User: The target is a DinB family protein from Flammeovirgaceae: MTDIEPIKKNLKDGPLFLENMLKEIPEGLLKERRIKGKWSIHEHACHLVDVQQMINARFIKFRDEEKPEVKPYLPGTNVADDFLMELPLKETVAKFTEFREELLEIVADFDEQVWQKKVIHPEYEPFNPYIFLRHVMMHDHFHMYRIEESWLTNQAFLRIV

The starting nanobody is: QVQLVETGGGLVQAGGSLRLSCAASGNTDDISGVGWYRQAPGKQRELVAAILVKGITGYADSVQGRFTISRDNAKNAVYLQMNSLTPEDTAVYFCNARVHGLSGGEPPYGYWGQGTQVTVSS

Backbone model:
């Protein structure tokens, strides 16, 4: 776990990376779903903020419970995700910094025992707060990659059919 | 597990107002936001208003400026204030609490209320 501090630094800088990339993107592209069946740039960016409440709540649960468990079942309907499309992009992305600062405050005092605490996860083995922290970093970069892909890829090379 | 109950629907004349309430119970810690949706007869369900846990709001174009979504954390409730109602606003209104899957991946899962009828007469 020698990479916890580098991961925290990357997480702290994540909102800046996203904000700077979005500033380069022409406004007309932001809400365009350029790849059939895939999110727009706007949806990906708003999603990164939307998911932060769950992420922060999970770290609190993992810290405070002796044998934390993530439950697999939620009552299932997938909505058409116009929820993300209706969020104001600039104001929403500005909240990413606040959520990320909260995350870093929540985990600031985690020791090795907390980072390695076994978390019962229905899909992943092993799973602990360290693995989840790294996963959050990878999740940021996955969506930022999709944003850049949707922006930079020439129309002729998009996977739309 | 989260349960949602919508209240405040009813019959109102055009130009009138209604306030819908979405009360949540159960474990609400993972809820990232709440959406109000509506479904008119023979139409697909559509989003009308959205609110994130930190107070960011968004609205469908058809309701912008007439509807206001708000949240009361102490009562664990989300409201939809609907002003200047027209017959086109007649629908069953549903609230949806957004939660994310185990990895934060796509798509999010959600809890739905059973809906409340809003009828706007001419």
């Amino acid at each position: 776990m020698t990479d916890i501090e580098p991961i925290k630094k990357n997480l702290k800088d994540g909102p800046l990376f996203l904000e700077n990339m979005l500033k380069e993107i022409p406004e007309g592209l932001l809400k365009e779903r350029r790849i059939k069946g895939k999110w727009s740039i706007h949806e990906h960016a708003c999603h990164l903020v939307d998911v932060q409440q769950m992420i922060n709540a999970r770290f609190i649960k993992f810290r405070d419970e002796e044998k934390p468990e993530v439950k697999p079942y939620l009552p299932g309907t997938n909505v058409a995700d116009d929820f993300l499309m209706e969020l104001p992009l600039k104001e929403t992305v500005a909240k990413f910094t606040e959520f990320r600062e909260e995350l870093l405050e929540i985990v600031a005092d985690f020791d090795e025992q907390v980072w390695q605490k076994k978390v019962i996860h229905p899909e992943y083995e092993p799973f602990n707060p360290y693995i989840f922290l790294r996963h959050v970093m990878m999740h940021d970069h996955f969506h930022m990659y999709r944003i850049e892909e949707s922006w930079l890829t020439n129309q002729a090379f998009l996977r739309i059919v | 597990q989260v349960q949602l109950v919508e209240t405040g629907g009813g019959l109102v004349q055009a130009g009138g107002s209604l306030r819908l309430s979405c009360a949540a119970s159960g474990n609400t810690d993972d809820i990232s936001g709440v959406g109000w949706y509506r479904q008119a007869p023979g139409k697909q369900r559509e989003l009308v208003a959205a609110i994130l846990v930190k107070g960011i709001t968004g609205y469908a174009d058809s309701v912008q400026g007439r509807f206001t979504i708000s949240r009361d954390n102490a009562k664990n409730a989300v409201y939809l204030q609907m002003n200047s109602l027209t017959p086109e606003d007649t629908a069953v209104y549903f609230c949806n609490a957004r939660v994310h899957g185990l990895s934060g991946g796509e798509p999010p899962y959600g809890y739905w209320g059973q809906g409340t009828q809003v009828t706007v007469s001419s």

How does it sit?

Reply: Every structure and outcome here is a model's prediction, not a measurement. Numbering runs sequentially along each chain, without an antibody scheme.

The nanobody lies across a largely helical surface. Its Ser32, Arg98 and His100 converge on the target's Asp50, while Leu47, Ala50 and Leu52 cover the target's Phe83. In CDR2, Lys54 pairs with the target's Glu102, and CDR3 reaches the target's His47 and His135.

User: What happens with isoleucine 51 to valine and arginine 98 to tyrosine?

Reply: They are predicted to weaken binding greatly, leaving no reliable pose. Ile51 only grazed the target, but Arg98 formed salt bridges with the target's Asp50 and Asp81. Neutral tyrosine cannot, which is the likelier cause.

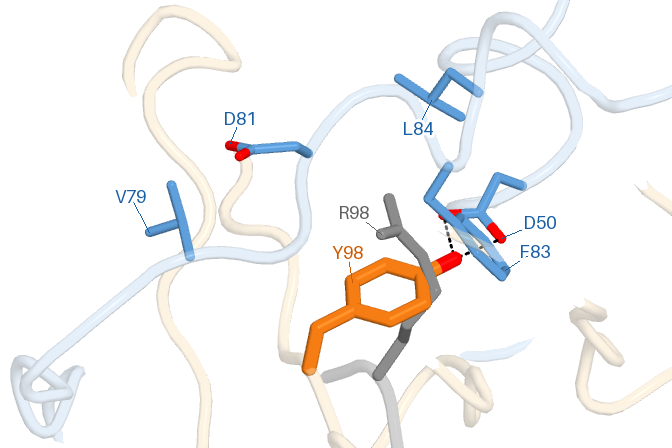
Arginine 98 to tyrosine near the target's Asp50, Asp81 and Phe83, with the old side chain gray, the new orange and target residues blue. In every panel, a dashed line is a polar contact in that particular model; some don't hold up in repeat predictions, and the text doesn't count them.

User: And leucine 52 to histidine with tyrosine 111 to tryptophan?

Reply: A large predicted loss. His52 hydrogen-bonds to the target's Asp50 but gives up leucine's packing on the target's Phe83, suggesting this spot prefers a nonpolar side chain. Position 111 makes no lasting contact either way.

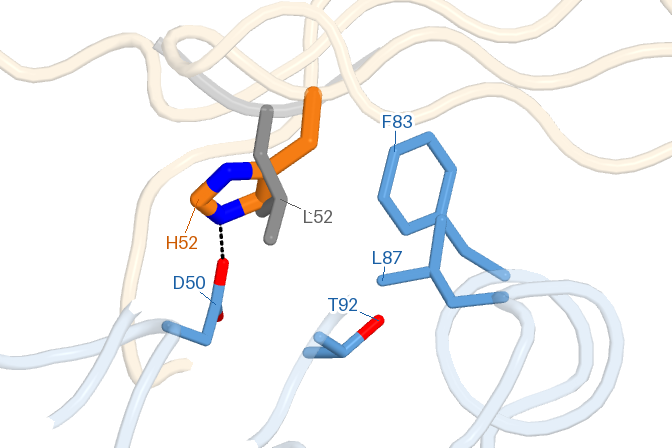
Leucine 52 to histidine beside the target's Asp50, Phe83 and Leu87.

User: What about glycine 101 to aspartate and proline 108 to threonine?

Reply: A predicted gain, making this the working design. Where glycine hardly touched, Asp101 pairs with the target's Arg58 and rests on its Tyr73. Position 108 stays peripheral, while binder Leu102 gains the target's Val51, Ile55 and His139. Neither change can be credited alone.

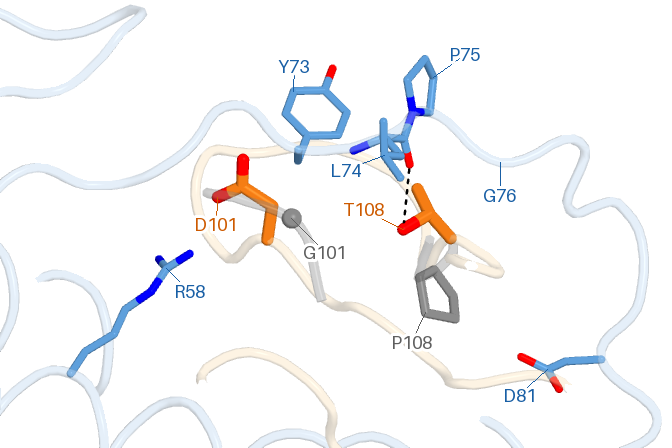
Glycine 101 to aspartate and proline 108 to threonine, with the target's Arg58, Tyr73 and Leu74.

User: Aspartate 29 to glutamate, leucine 52 to isoleucine and glycine 104 to methionine?

Reply: These are predicted to strengthen binding, and all carry forward. Glu29 has no stable contact here, and Ile52 keeps leucine's partners. Met104 adds a flexible, nonpolar chain against the target's Met138, His139 and Phe142, while binder Glu106 gains hydrogen bonds to the target's His44 and Trp39 backbone. These CDR3 contacts plausibly explain the gain.

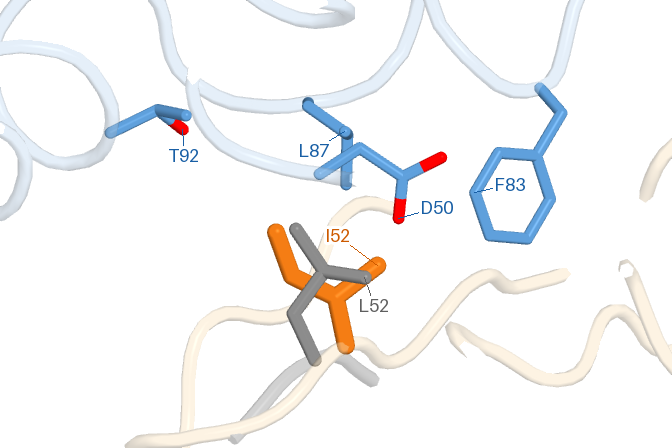
Leucine 52 to isoleucine near the target's Asp50, Phe83 and Leu87.

User: How do arginine 98 to asparagine and tyrosine 109 to asparagine fare?

Reply: They are predicted to be damaging, so the working design stands. Asn98 still touches the target's Phe83 but loses its Leu84 and the Asp50 salt bridge, probably being too short and uncharged. Position 109 remains marginal.

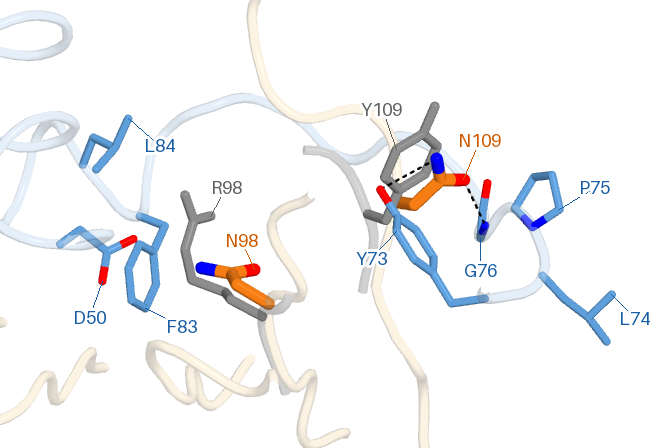
Arginine 98 and tyrosine 109, each to asparagine, with the target's Asp50, Pro75 and Phe83.

User: Valine 34 to phenylalanine with glutamate 106 to leucine?

Reply: Binding is predicted to weaken. Leucine cannot make Glu106's hydrogen bonds and settles instead by the target's Met54 and Ile55, apparently competing with binder Leu102, which loses the target's Val51 and Met54. Position 34 still only brushes the target's Phe83.

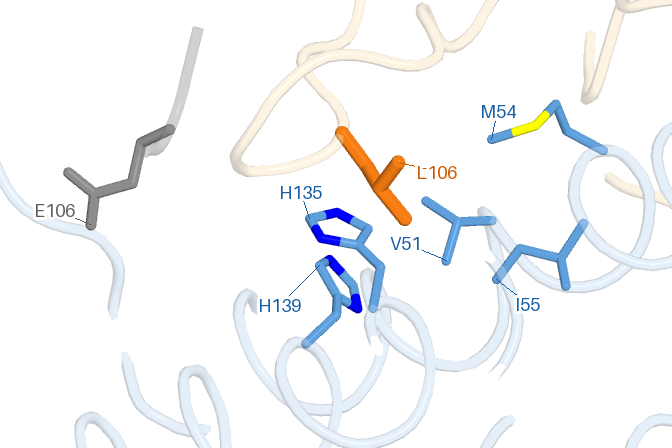
Glutamate 106 to leucine near the target's Met54, Ile55 and His139, with the old binder overlaid on the new pose.

User: What of lysine 54 to tyrosine and leucine 102 to glutamine?

Reply: The predicted loss is large. Tyr54 keeps the target's Phe99 but forfeits salt bridges to its Glu98 and Glu102. Polar Gln102 leaves the mostly nonpolar patch around the target's Val51, Ile55 and Phe132. Either could be responsible.

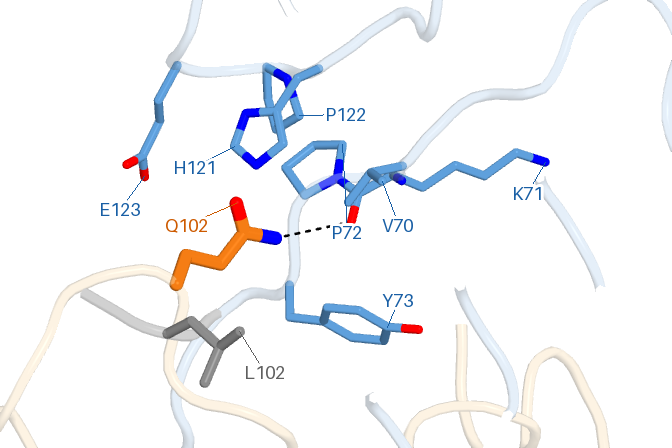
Leucine 102 to glutamine near the target's Val70, Lys71 and Tyr73, with the old binder overlaid on the new pose.

User: Isoleucine 52 to proline and arginine 98 to threonine?

Reply: They are predicted to be very damaging, and no dependable pose emerges. Both original residues contacted the target's Asp50 and Phe83. Threonine lacks arginine's charge and reach, and proline may distort CDR2.

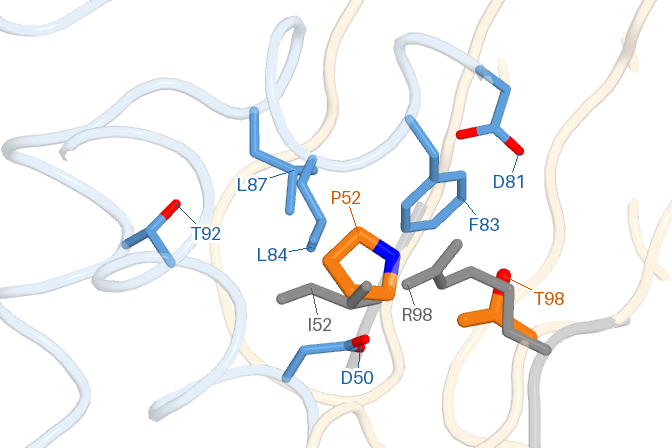
Isoleucine 52 to proline and arginine 98 to threonine, overlaid on the earlier pose by the target's Asp50 and Phe83.

User: And valine 53 to glycine with tyrosine 109 to histidine?

Reply: This pair is predicted to be advantageous and joins the working design. Gly53 gives up most of valine's contact with the target's Gln53 and Phe99, and His109, like the tyrosine, only skims a target loop. The contacts do not explain the gain.

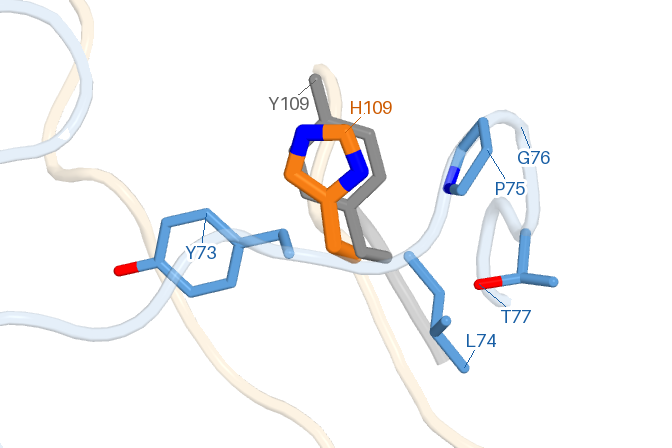
Tyrosine 109 to histidine beside the target's loop from Tyr73 to Thr77.

User: Glycine 33 to serine and lysine 54 to glycine?

Reply: A predicted loss, so neither is kept. Ser33 gains a hydrogen bond to the target's Asp50, but binder Ser32 loses its own. Gly54 sheds lysine's salt bridges and most of its packing, probably the greater cost.

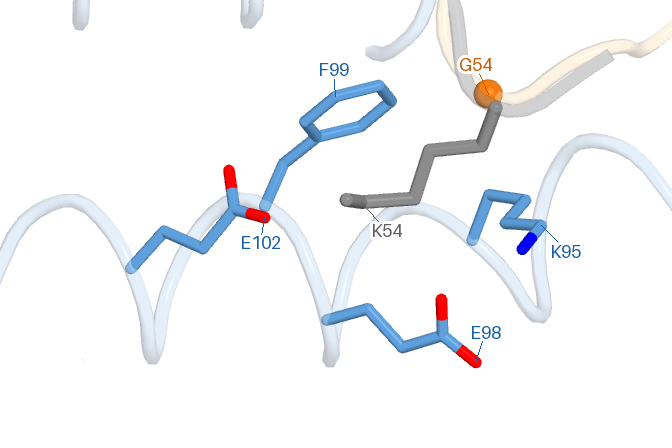
Lysine 54 to glycine near the target's Lys95, Glu98, Phe99 and Glu102.

User: What about serine 32 to tyrosine and glycine 35 to tyrosine?

Reply: Predicted binding weakens sharply, with no trustworthy pose. Ser32 hydrogen-bonded to the target's Asp50, and Gly35 lay near its Phe83. Bulky rings may not fit these CDR1 positions.

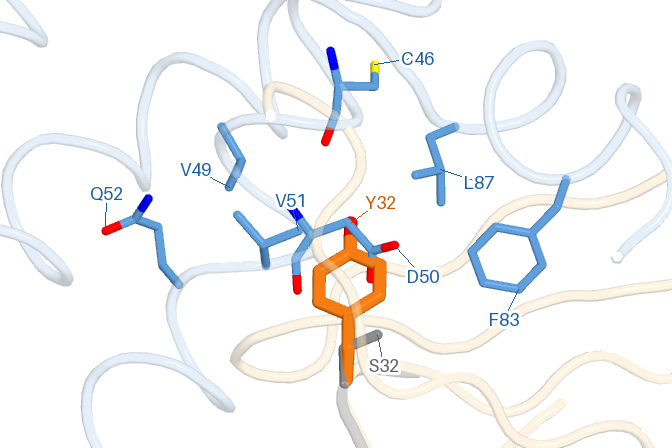
Serine 32 to tyrosine, overlaid on the earlier pose by the target's Asp50 and Phe83.

User: Serine 32 to proline, isoleucine 51 to tryptophan and methionine 104 to leucine?

Reply: Together they bring a large predicted loss. Pro32 has no hydroxyl for the target's Asp50 and touches its Met54 instead. Shorter Leu104 keeps the target's His139 and Phe142 but misses Met138. Trp51, like isoleucine, scarcely meets the target. The blame cannot be divided.

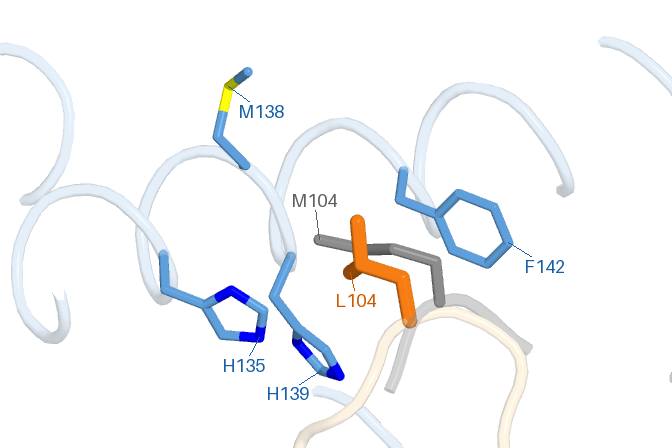
Methionine 104 to leucine near the target's Met138, His139 and Phe142.

User: Isoleucine 51 to tryptophan, asparagine 96 to serine and valine 99 to serine?

Reply: These are predicted to weaken binding. Smaller, polar Ser99 loses valine's packing on the target's Tyr73. Positions 51 and 96 have little or no target contact before or after, so any effect there is probably indirect.

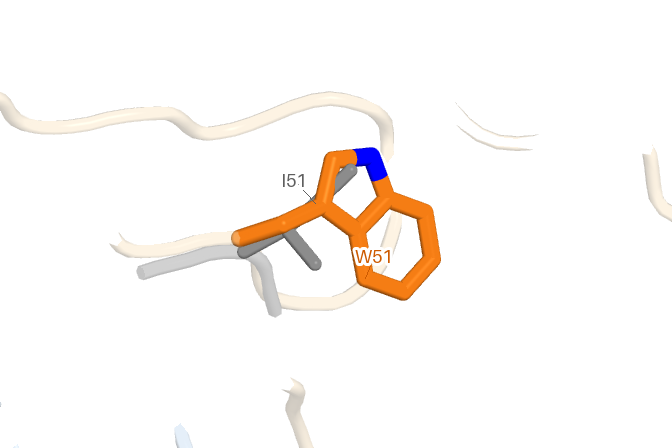
Isoleucine 51 to tryptophan, with no target residue close enough to show.

User: How about asparagine 27 to tryptophan and arginine 98 to phenylalanine?

Reply: A predicted loss, with a shifted pose. Trp27 gives up a faint touch on the target's Lys71. Phe98 retains the target's Phe83 but not the Asp50 salt bridge, suggesting that packing cannot replace the charge.

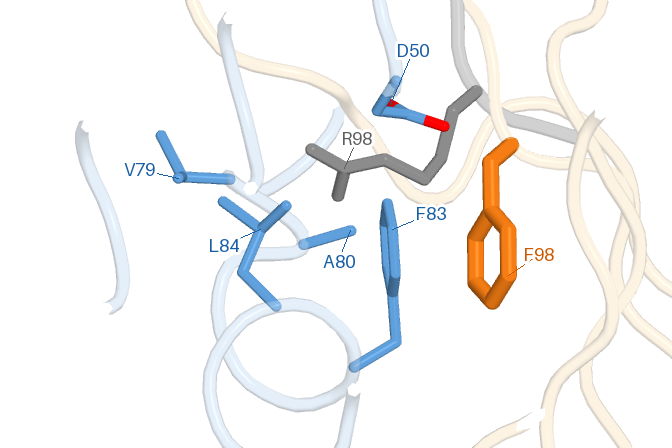
Arginine 98 to phenylalanine beside the target's Asp50 and Phe83.

User: Lysine 54 to proline with aspartate 101 to tyrosine?

Reply: They are predicted to be damaging. In the working design, Asp101 no longer pairs with the target's Arg58 and sits near its like-charged Glu123. Tyr101 removes that repulsion and keeps the target's Tyr73. However, Pro54 loses lysine's salt bridges, which may outweigh any relief.

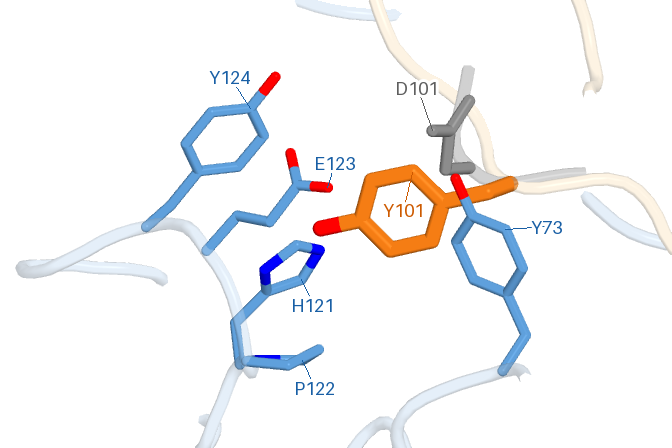
Aspartate 101 to tyrosine near the target's Tyr73 and Glu123.

User: Glycine 35 to alanine, glutamate 106 to aspartate and tyrosine 111 to arginine?

Reply: The result is a predicted loss. Ala35 adds packing on the target's Phe83, and position 111 stays peripheral. Shorter Asp106 trades the target's Trp39 and His44 for its His47, His139 and His143, while binder His100 loses its hydrogen bond to the target's Asp50. Glutamate's length may matter for seating CDR3.

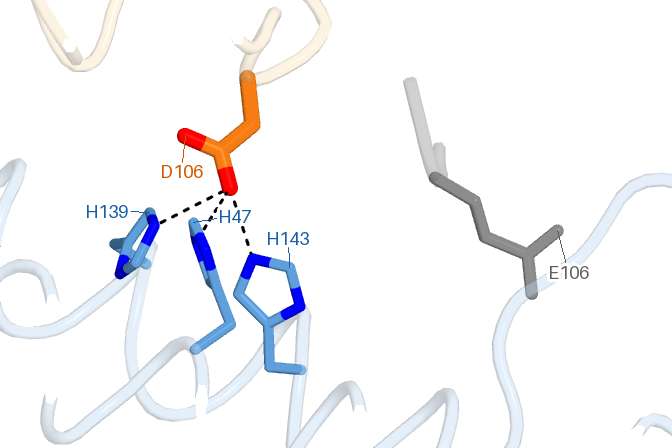
Glutamate 106 to aspartate near the target's His47, His139 and His143, with the old binder overlaid on the new pose.

User: Which design is best overall, and what does this target want?

Reply: The best is the working design, combining Glu29, Ile52, Gly53, Asp101, Met104, Thr108 and His109. It is predicted to bind far more strongly than the start, with a confidently modelled interface where Glu29 now pairs with the target's Lys61.

Its sequence is: QVQLVETGGGLVQAGGSLRLSCAASGNTEDISGVGWYRQAPGKQRELVAAIIGKGITGYADSVQGRFTISRDNAKNAVYLQMNSLTPEDTAVYFCNARVHDLSMGEPTHGYWGQGTQVTVSS

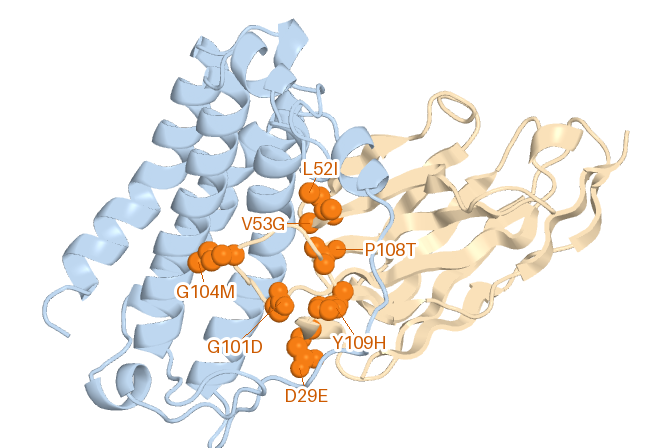
The final complex, with the target pale blue, the binder pale orange and side chains differing from the start as orange spheres.

Because changes came in groups, each position's preference is an inference. The predictions favor surrounding the target's Asp50 with a small hydrogen-bonding Ser32, a long, positive Arg98 and a polar His100. They also favor positively charged Lys54 facing the target's Glu98 and Glu102.

The nonpolar patches suit aliphatic side chains: binder Ile52 on the target's Phe83 and Leu87, Val99 on its Tyr73, Leu102 by its Val51, Ile55 and Phe132, and Met104 by its Met138 and Phe142. At binder position 106, the predictions favor glutamate, which reaches the target's Trp39 and His44.

They argue against removing the binder's charge at 54 or 98, putting polar residues at 52, 99 or 102, crowding 32 and 35, or replacing Glu106 with something shorter or nonpolar.